# Substitutions in a minibinder against a phosphoglycerate mutase

The target was phosphoglycerate mutase from Flavobacteriaceae.

Target sequence: MRYLLLVLSIICFSCGNDTKQATVSEETTTTTYYLIRHAEKDRNTTDNPELTEQGKKRAAHWADHFKNIDLDAVYSTNYKRTLATAAPTAQKKGLTVQQYDPTKLYDENFQKATFGKNVLIVGHSNTTPTFVNTILGDHRYGDIPDTENGMLYTVWVHDNGTKAVREEKIPVN

Starting binder sequence: QVKIYFDQPIEEDIDIEAEDGIAYRIDKDGNLSPLTEAEKELFLKLAKDFDIELDEEFLEKLKKQ

Structure prediction before any mutation:
């Protein structure tokens, strides 16, 4: 007969009713995405245009905007205008610009690589709002107007599934 | 212009959008309703939960709503 296993295991071990509640603390990990469109492009070039001089000033202004905001990673599509928009910020932060595939936005590998981090993502008038919508799982934001290069989307993602978005225009002098 | 949107999952029932200190509750059909005082407190709690800073002009407008 074997018995009877051991009820003993419950014993409250005694110990400790140690109730240090105190530690509830940390409940969530937040991932923060900052999403922008490339700066002003040369409109006289039909293939892979570079930034205009105004676009270069805006790219430098993004680096100034982020100077007191912690960033852990910088991502860009593989175009001259998006890479040049990302570069001043990445250089100031000591980060390399990582590339993402605009046909595979917010995929599982990207989510794992960015979890709990503060991340700048540089894209295009259609790709950038699509990226935000993909993070939300909803079709909330439309294409950025062709003449708007100063839009900033900030997306907070809690690990409990809640999300927030801030949409603002950042002026340049 | 600053627009803030809170996306809460299923059991919460509350999606809140604020633009320049004017905030609304959004129902499942997309209808906007003004916030009650208790719901304004919820908005501020959500902003704290996400560590979102709101400037004083935004806060003053929200209080007047």
């Amino acid at each position: 007969m074997r018995y009877l296993l051991l009820v003993l295991s419950i014993i409250c071990f005694s110990c400790g009713n140690d109730t240090k509640q105190a530690t509830v603390s940390e409940e969530t990990t937040t991932t923060t995405y900052y999403l922008i469109r490339h700066a002003e492009k040369d409109r006289n070039t039909t293939d892979n245009p570079e930034l205009t001089e105004q676009g270069k000033k805006r790219a430098a202004h993004w680096a100034d905007h982020f100077k007191n905001i912690d960033l852990d990673a910088v991502y860009s599509t593989n175009y001259k205008r998006t890479l040049a928009t990302a570069a001043p910020t990445a250089q100031k932060k000591g980060l390399t610009v990582q590339q993402y595939d605009p046909t595979k936005l917010y995929d599982e590998n990207f989510q794992k690589a960015t979890f709990g981090k503060n991340v700048l993502i540089v894209g295009h008038s259609n790709t950038t709002p699509t990226f935000v919508n993909t993070i939300l799982g909803d079709h909330r934001y439309g294409d950025i107007p062709d003449t708007e290069n100063g839009m900033l989307y900030t997306v907070w993602v809690h690990d409990n599934g809640t999300k927030a978005v801030r949409e603002e225009k950042i002026p340049v002098n | 212009q600053v627009k803030i949107y809170f996306d809460q999952p299923i059991e919460e029932d509350i999606d809140i959008e604020a633009e320049d200190g004017i905030a609304y509750r959004i129902d499942k059909d997309g209808n906007l309703s003004p916030l009650t005082e208790a719901e304004k407190e919820l908005f501020l709690k959500l902003a704290k939960d996400f560590d979102i800073e709101l400037d004083e002009e935004f806060l003053e407008k929200l209080k007047k709503q």

All structures and binding effects described here were computed, not measured.

## Round 1: E12K/E17I

With E12K/E17I, the modelled interaction became far weaker, and no reliable binding arrangement emerged. In the starting binder, Glu17 on the second strand formed a salt bridge with target Arg140, whereas the loop residue Glu12 made no lasting contact. Isoleucine cannot pair with a charge, making E17I the likelier cause, though it was not tested alone.

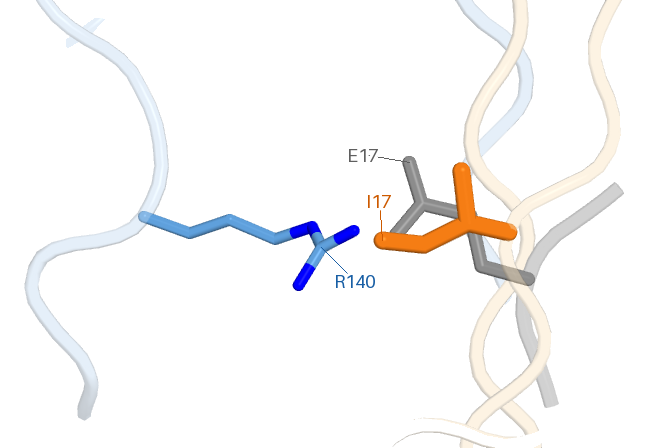
E17I near target Arg140, overlaid on the earlier pose, with the old side chain gray, the new one orange and the target blue. Throughout, dashed lines are the polar contacts of just the one model drawn; the text counts only contacts that most of the models share.

## Round 2: D7N/Q8L

D7N/Q8L ranked better and became the working design. On the binder's first strand, Asn7 kept the backbone hydrogen bond and packing that Asp7 had made with target Lys163. Leu8, like Gln8, only grazed target Thr162. Binder Tyr5 gained packing against target Val165, while binder Ile4 lost contact with target Arg166. Removing the charge at position 7 may have suited the nearby hydrophobic target Leu136, but the two substitutions were not separated.

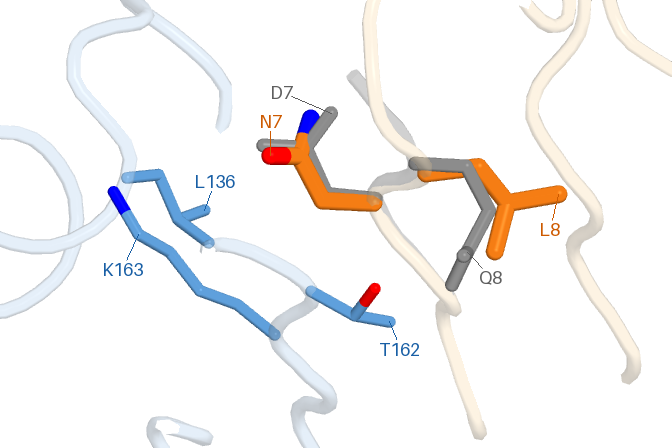
D7N/Q8L with target Leu136, Thr162 and Lys163.

## Round 3: K3L/L8H

The pair K3L/L8H ranked far worse, leaving the binder without a dependable pose. Binder Lys3 had lain against target Glu167 and shared a backbone hydrogen bond with it. Leucine can make the same backbone bond but offers no positive charge to the glutamate. That loss may have mattered, although histidine at the peripheral position 8 could also have contributed.

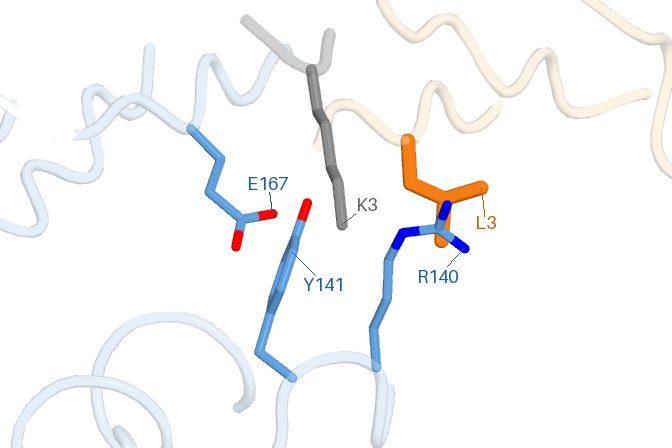
K3L overlaid on the earlier pose, near target Arg140, Tyr141 and Glu167.

## Round 4: I52L

I52L left the ranking essentially unchanged and was not kept. In this binder loop, leucine rested against target Trp156 as isoleucine had, and binder Ile4 regained contact with target Arg166. The tryptophan apparently accepted either shape of hydrophobic side chain.

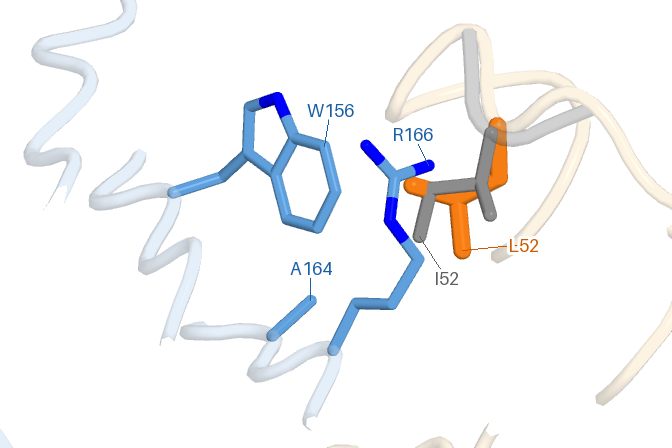
I52L with target Trp156, Ala164 and Arg166.

## Round 5: Y24R

Y24R strengthened the modelled interaction and joined the working design. Neither tyrosine nor arginine at this position on the binder's third strand touched the target consistently, so the contacts did not explain the gain.

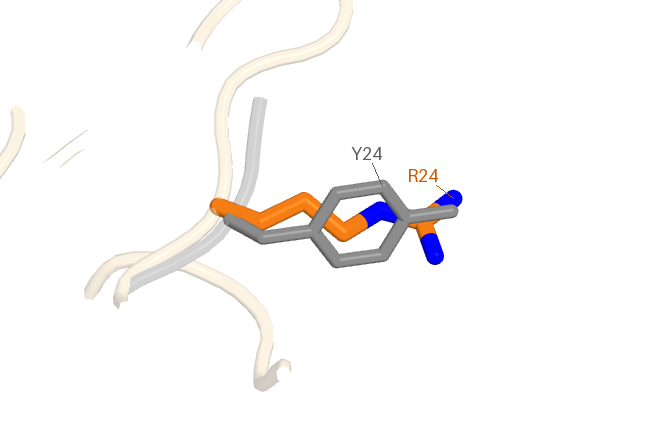
Y24R, with no target residue close enough to draw.

## Round 6: Q1S/I26L

Q1S/I26L ranked worse and was set aside. Binder Gln1 had brushed target Glu167, Glu168 and Lys169, while serine reached only the glutamates. On the third strand, Leu26 grazed target Arg140 as Ile26 had. Binder Asn7 also lost the packing it had in the working design against target Leu136, a possible cause that could not be traced to either substitution.

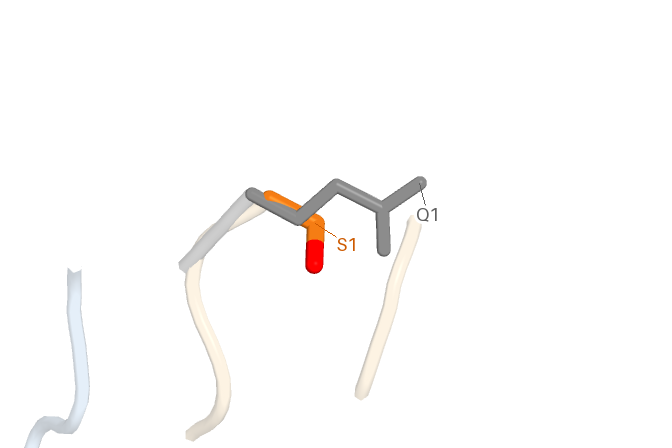
Q1S, with no target residue close enough to draw.

## Round 7: Q1H/K3Q/Y5V/F6W

After Q1H/K3Q/Y5V/F6W, the modelled interaction was much weaker and the binder's placement uncertain. Binder Tyr5 had covered target Leu136, Arg140 and Val165, with a backbone hydrogen bond to the last, and binder Phe6 had sat against target Ala164. Valine would cover less surface, tryptophan would need more room, and Gln3 would lack the charge facing target Glu167. No single substitution could be blamed.

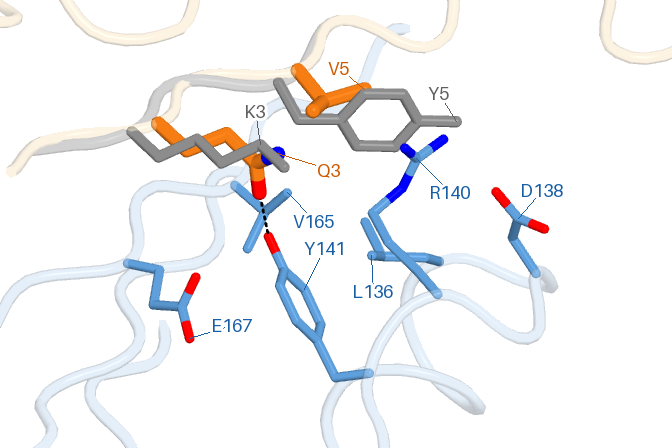
Y5V and K3Q with target Leu136, Arg140, Val165 and Glu167.

## Round 8: Y5F/F6W/F50S/I52V

Y5F/F6W/F50S/I52V also ranked far worse, with no convincing pose. Phe50, on the binder's first helix, had nestled among target Trp156, His158, Thr162, Lys163 and Ala164, a surface that small, polar serine could hardly cover. The variant also removed the hydroxyl of binder Tyr5, enlarged Phe6 and shortened Ile52, so the cause remained unresolved.

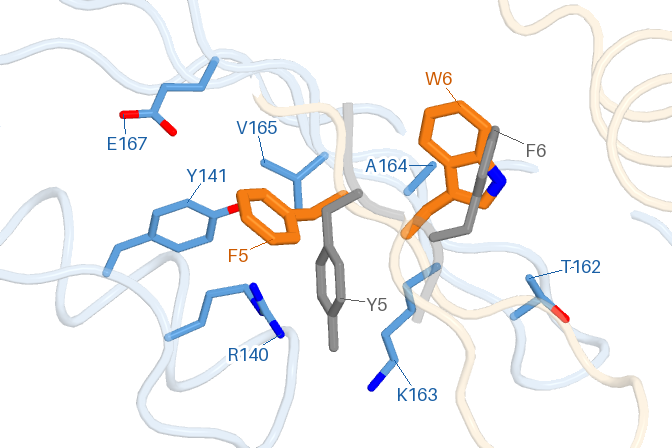
Y5F and F6W overlaid on the earlier pose, near target Arg140, Lys163, Ala164 and Val165.

## Round 9: Y5R

Y5R alone made the modelled interaction far weaker, and no trustworthy pose remained. The binder's tyrosine ring had offered a broad face to target Leu136, Val165 and Arg140. Arginine probably fitted the hydrophobic residues poorly and brought a like charge close to Arg140.

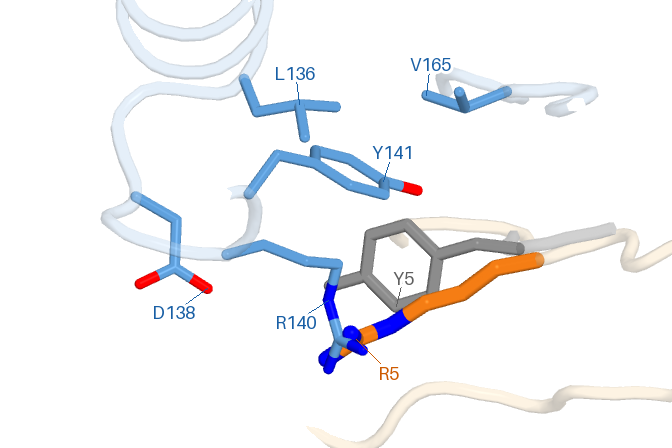
Y5R overlaid on the earlier pose, near target Leu136, Arg140 and Val165.

## Round 10: F6M

The ranking fell sharply with F6M. Binder Phe6 had packed against target Ala164, but methionine only skimmed it and Lys163. Binder Asn7 lost packing with target Leu136 and Lys163, and binder Pro9 with target Thr162, although binder Phe50 gained a backbone hydrogen bond to target Trp156. The rigid ring probably seated this stretch of the binder better than a flexible chain could.

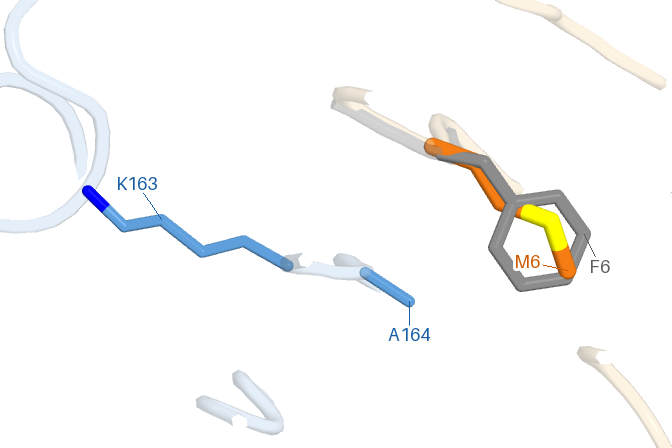
F6M with target Lys163 and Ala164.

## Round 11: Q1M/N7S/L46F/E57N

Q1M/N7S/L46F/E57N ranked far worse. Binder Ser7 retained the contacts with target Lys163 but lost Asn7's packing against target Leu136. On the first helix, Phe46 pressed against target Thr162, which Leu46 had only grazed. Binder Met1 remained peripheral, and position 57 stayed clear of the target. The added packing thus brought no net benefit in this combination.

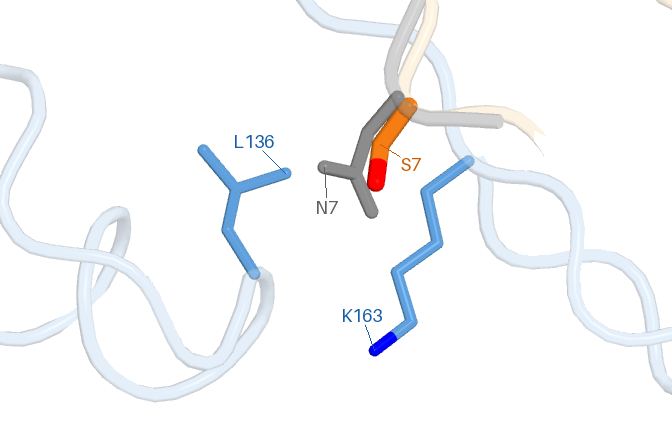
N7S with target Leu136 and Lys163.

## Round 12: F50V

With F50V, the modelled interaction weakened greatly, and the binder could not be placed reliably. Valine kept position 50 hydrophobic but was probably too short to span the target surface from Trp156 and His158 to Ala164. Greasiness alone was evidently insufficient.

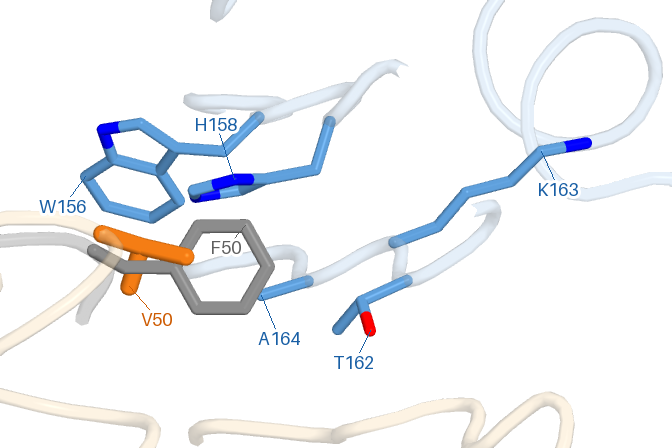
F50V with target Trp156, His158, Thr162, Lys163 and Ala164.

## Round 13: K3L/F50V

K3L/F50V ranked far worse, again without a credible pose. It removed both the binder's lysine beside target Glu167 and its ring beside target Trp156. Since F50V alone had caused a comparable fall, the round revealed little about K3L.

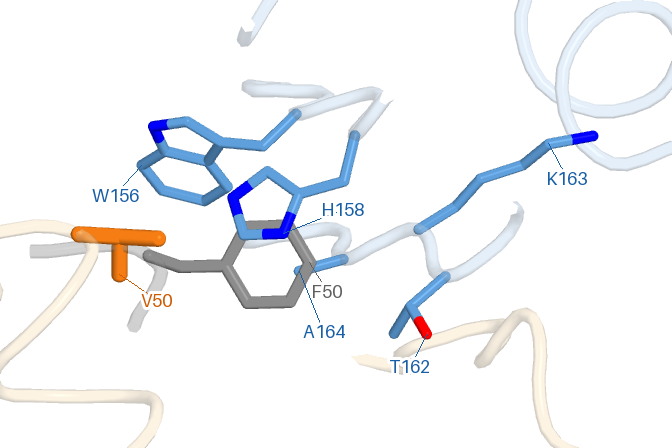
F50V overlaid on the earlier pose, near target Trp156, His158 and Ala164.

## Round 14: E17I/F50L

A much weaker modelled interaction followed E17I/F50L, and the pose was uncertain. Leucine at binder position 50 was larger than valine but still lacked a flat ring to lay against target Trp156 and His158. Because the salt bridge partner of target Arg140 was also removed, either substitution could have been responsible.

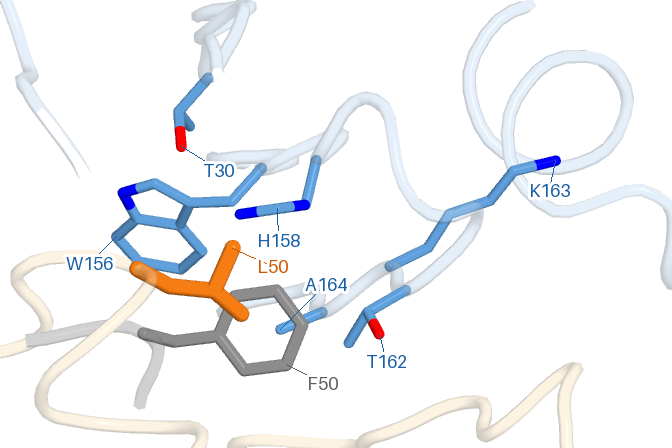
F50L with target Trp156, His158, Thr162, Lys163 and Ala164.

## Round 15: N7S

N7S by itself ranked worse. Binder Ser7 preserved the backbone hydrogen bond and packing with target Lys163 but no longer reached target Leu136, suggesting that asparagine's extra length was useful. The decline was smaller than in round 11, so the other substitutions there had probably added to the loss.

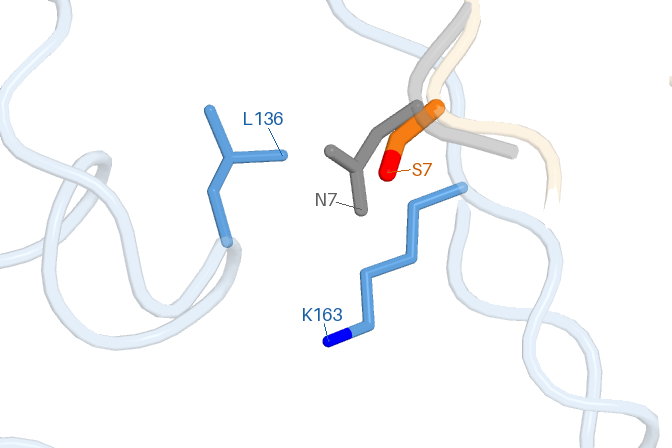
N7S with target Leu136 and Lys163.

## Round 16: E12K/E60R

E12K/E60R ranked about level with the working design and was not adopted. Neither binder position, in a loop and the second helix respectively, made lasting target contact before or after. Tolerance of these charge reversals pointed further toward E17I as the cause in round 1.

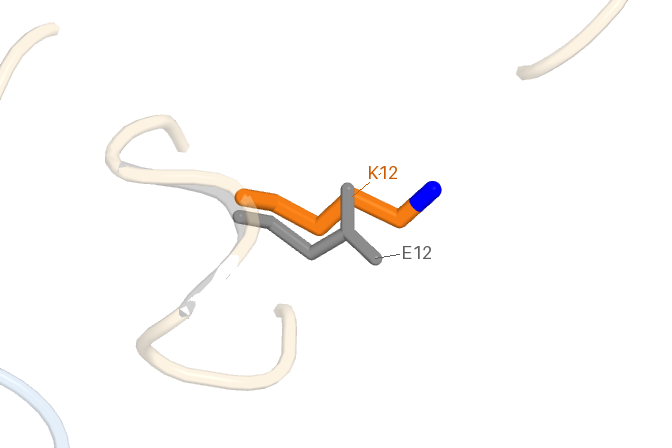
E12K, with the earlier binder overlaid on the new pose and no target residue close enough to draw.

## Round 17: Q1S/E12K/E39D/L62F

Q1S/E12K/E39D/L62F gave a stronger modelled interaction and became the working design. Binder Ser1 brushed target Glu167 and Glu168 but no longer Lys169, while positions 12, 39 and 62 made no persistent contact. The contacts did not account for the gain, and no one substitution could be credited. Q1S had also appeared in the poorer variant of round 6, so serine there was not invariably harmful.

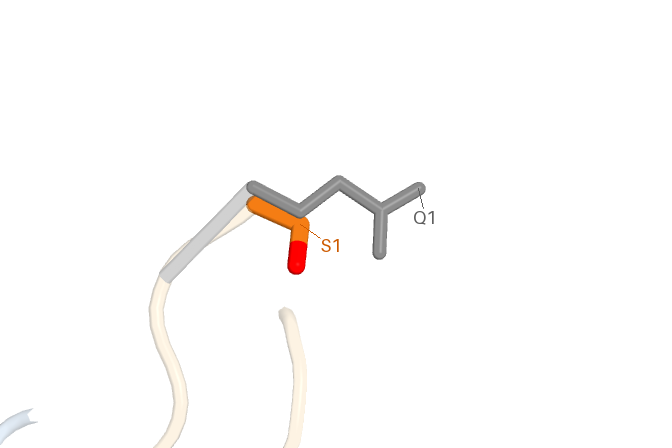
Q1S, with no target residue close enough to draw.

## The final design

The best design carried Q1S/D7N/Q8L/E12K/Y24R/E39D/L62F. It ranked far better than the start, and its interface was predicted with confidence.

Final binder sequence: SVKIYFNLPIEKDIDIEAEDGIARRIDKDGNLSPLTEADKELFLKLAKDFDIELDEEFLEKFKKQ

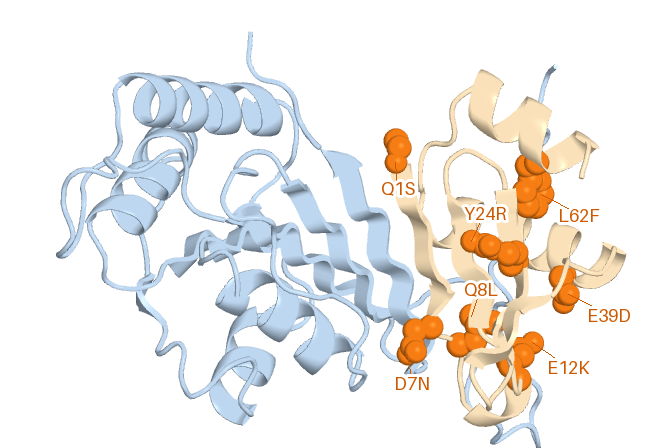
The final complex, with the target pale blue, the binder pale orange and side chains that differ from the start as orange spheres.

## What the target wants from a binder

The predictions favored a binder strand paired with the target strand, through backbone hydrogen bonds from binder positions 3, 5 and 7 to target Glu167, Val165 and Lys163. Aromatic binder residues carried the main packing: Tyr5 against target Leu136, Arg140 and Val165, Phe6 against Ala164, and Phe50 across the patch around Trp156 and His158. Arginine at 5, methionine at 6 and valine at 50 were each strongly disfavored on their own.

Binder position 7 did better with asparagine, which reached target Leu136, than with serine. Position 52 accepted isoleucine or leucine against target Trp156. The predictions also supported keeping binder Glu17 opposite target Arg140 and binder Lys3 beside target Glu167, though neither was changed in isolation. Overall, they favored preserving these rings and charge pairs while varying positions at the edge of the interface or outside it.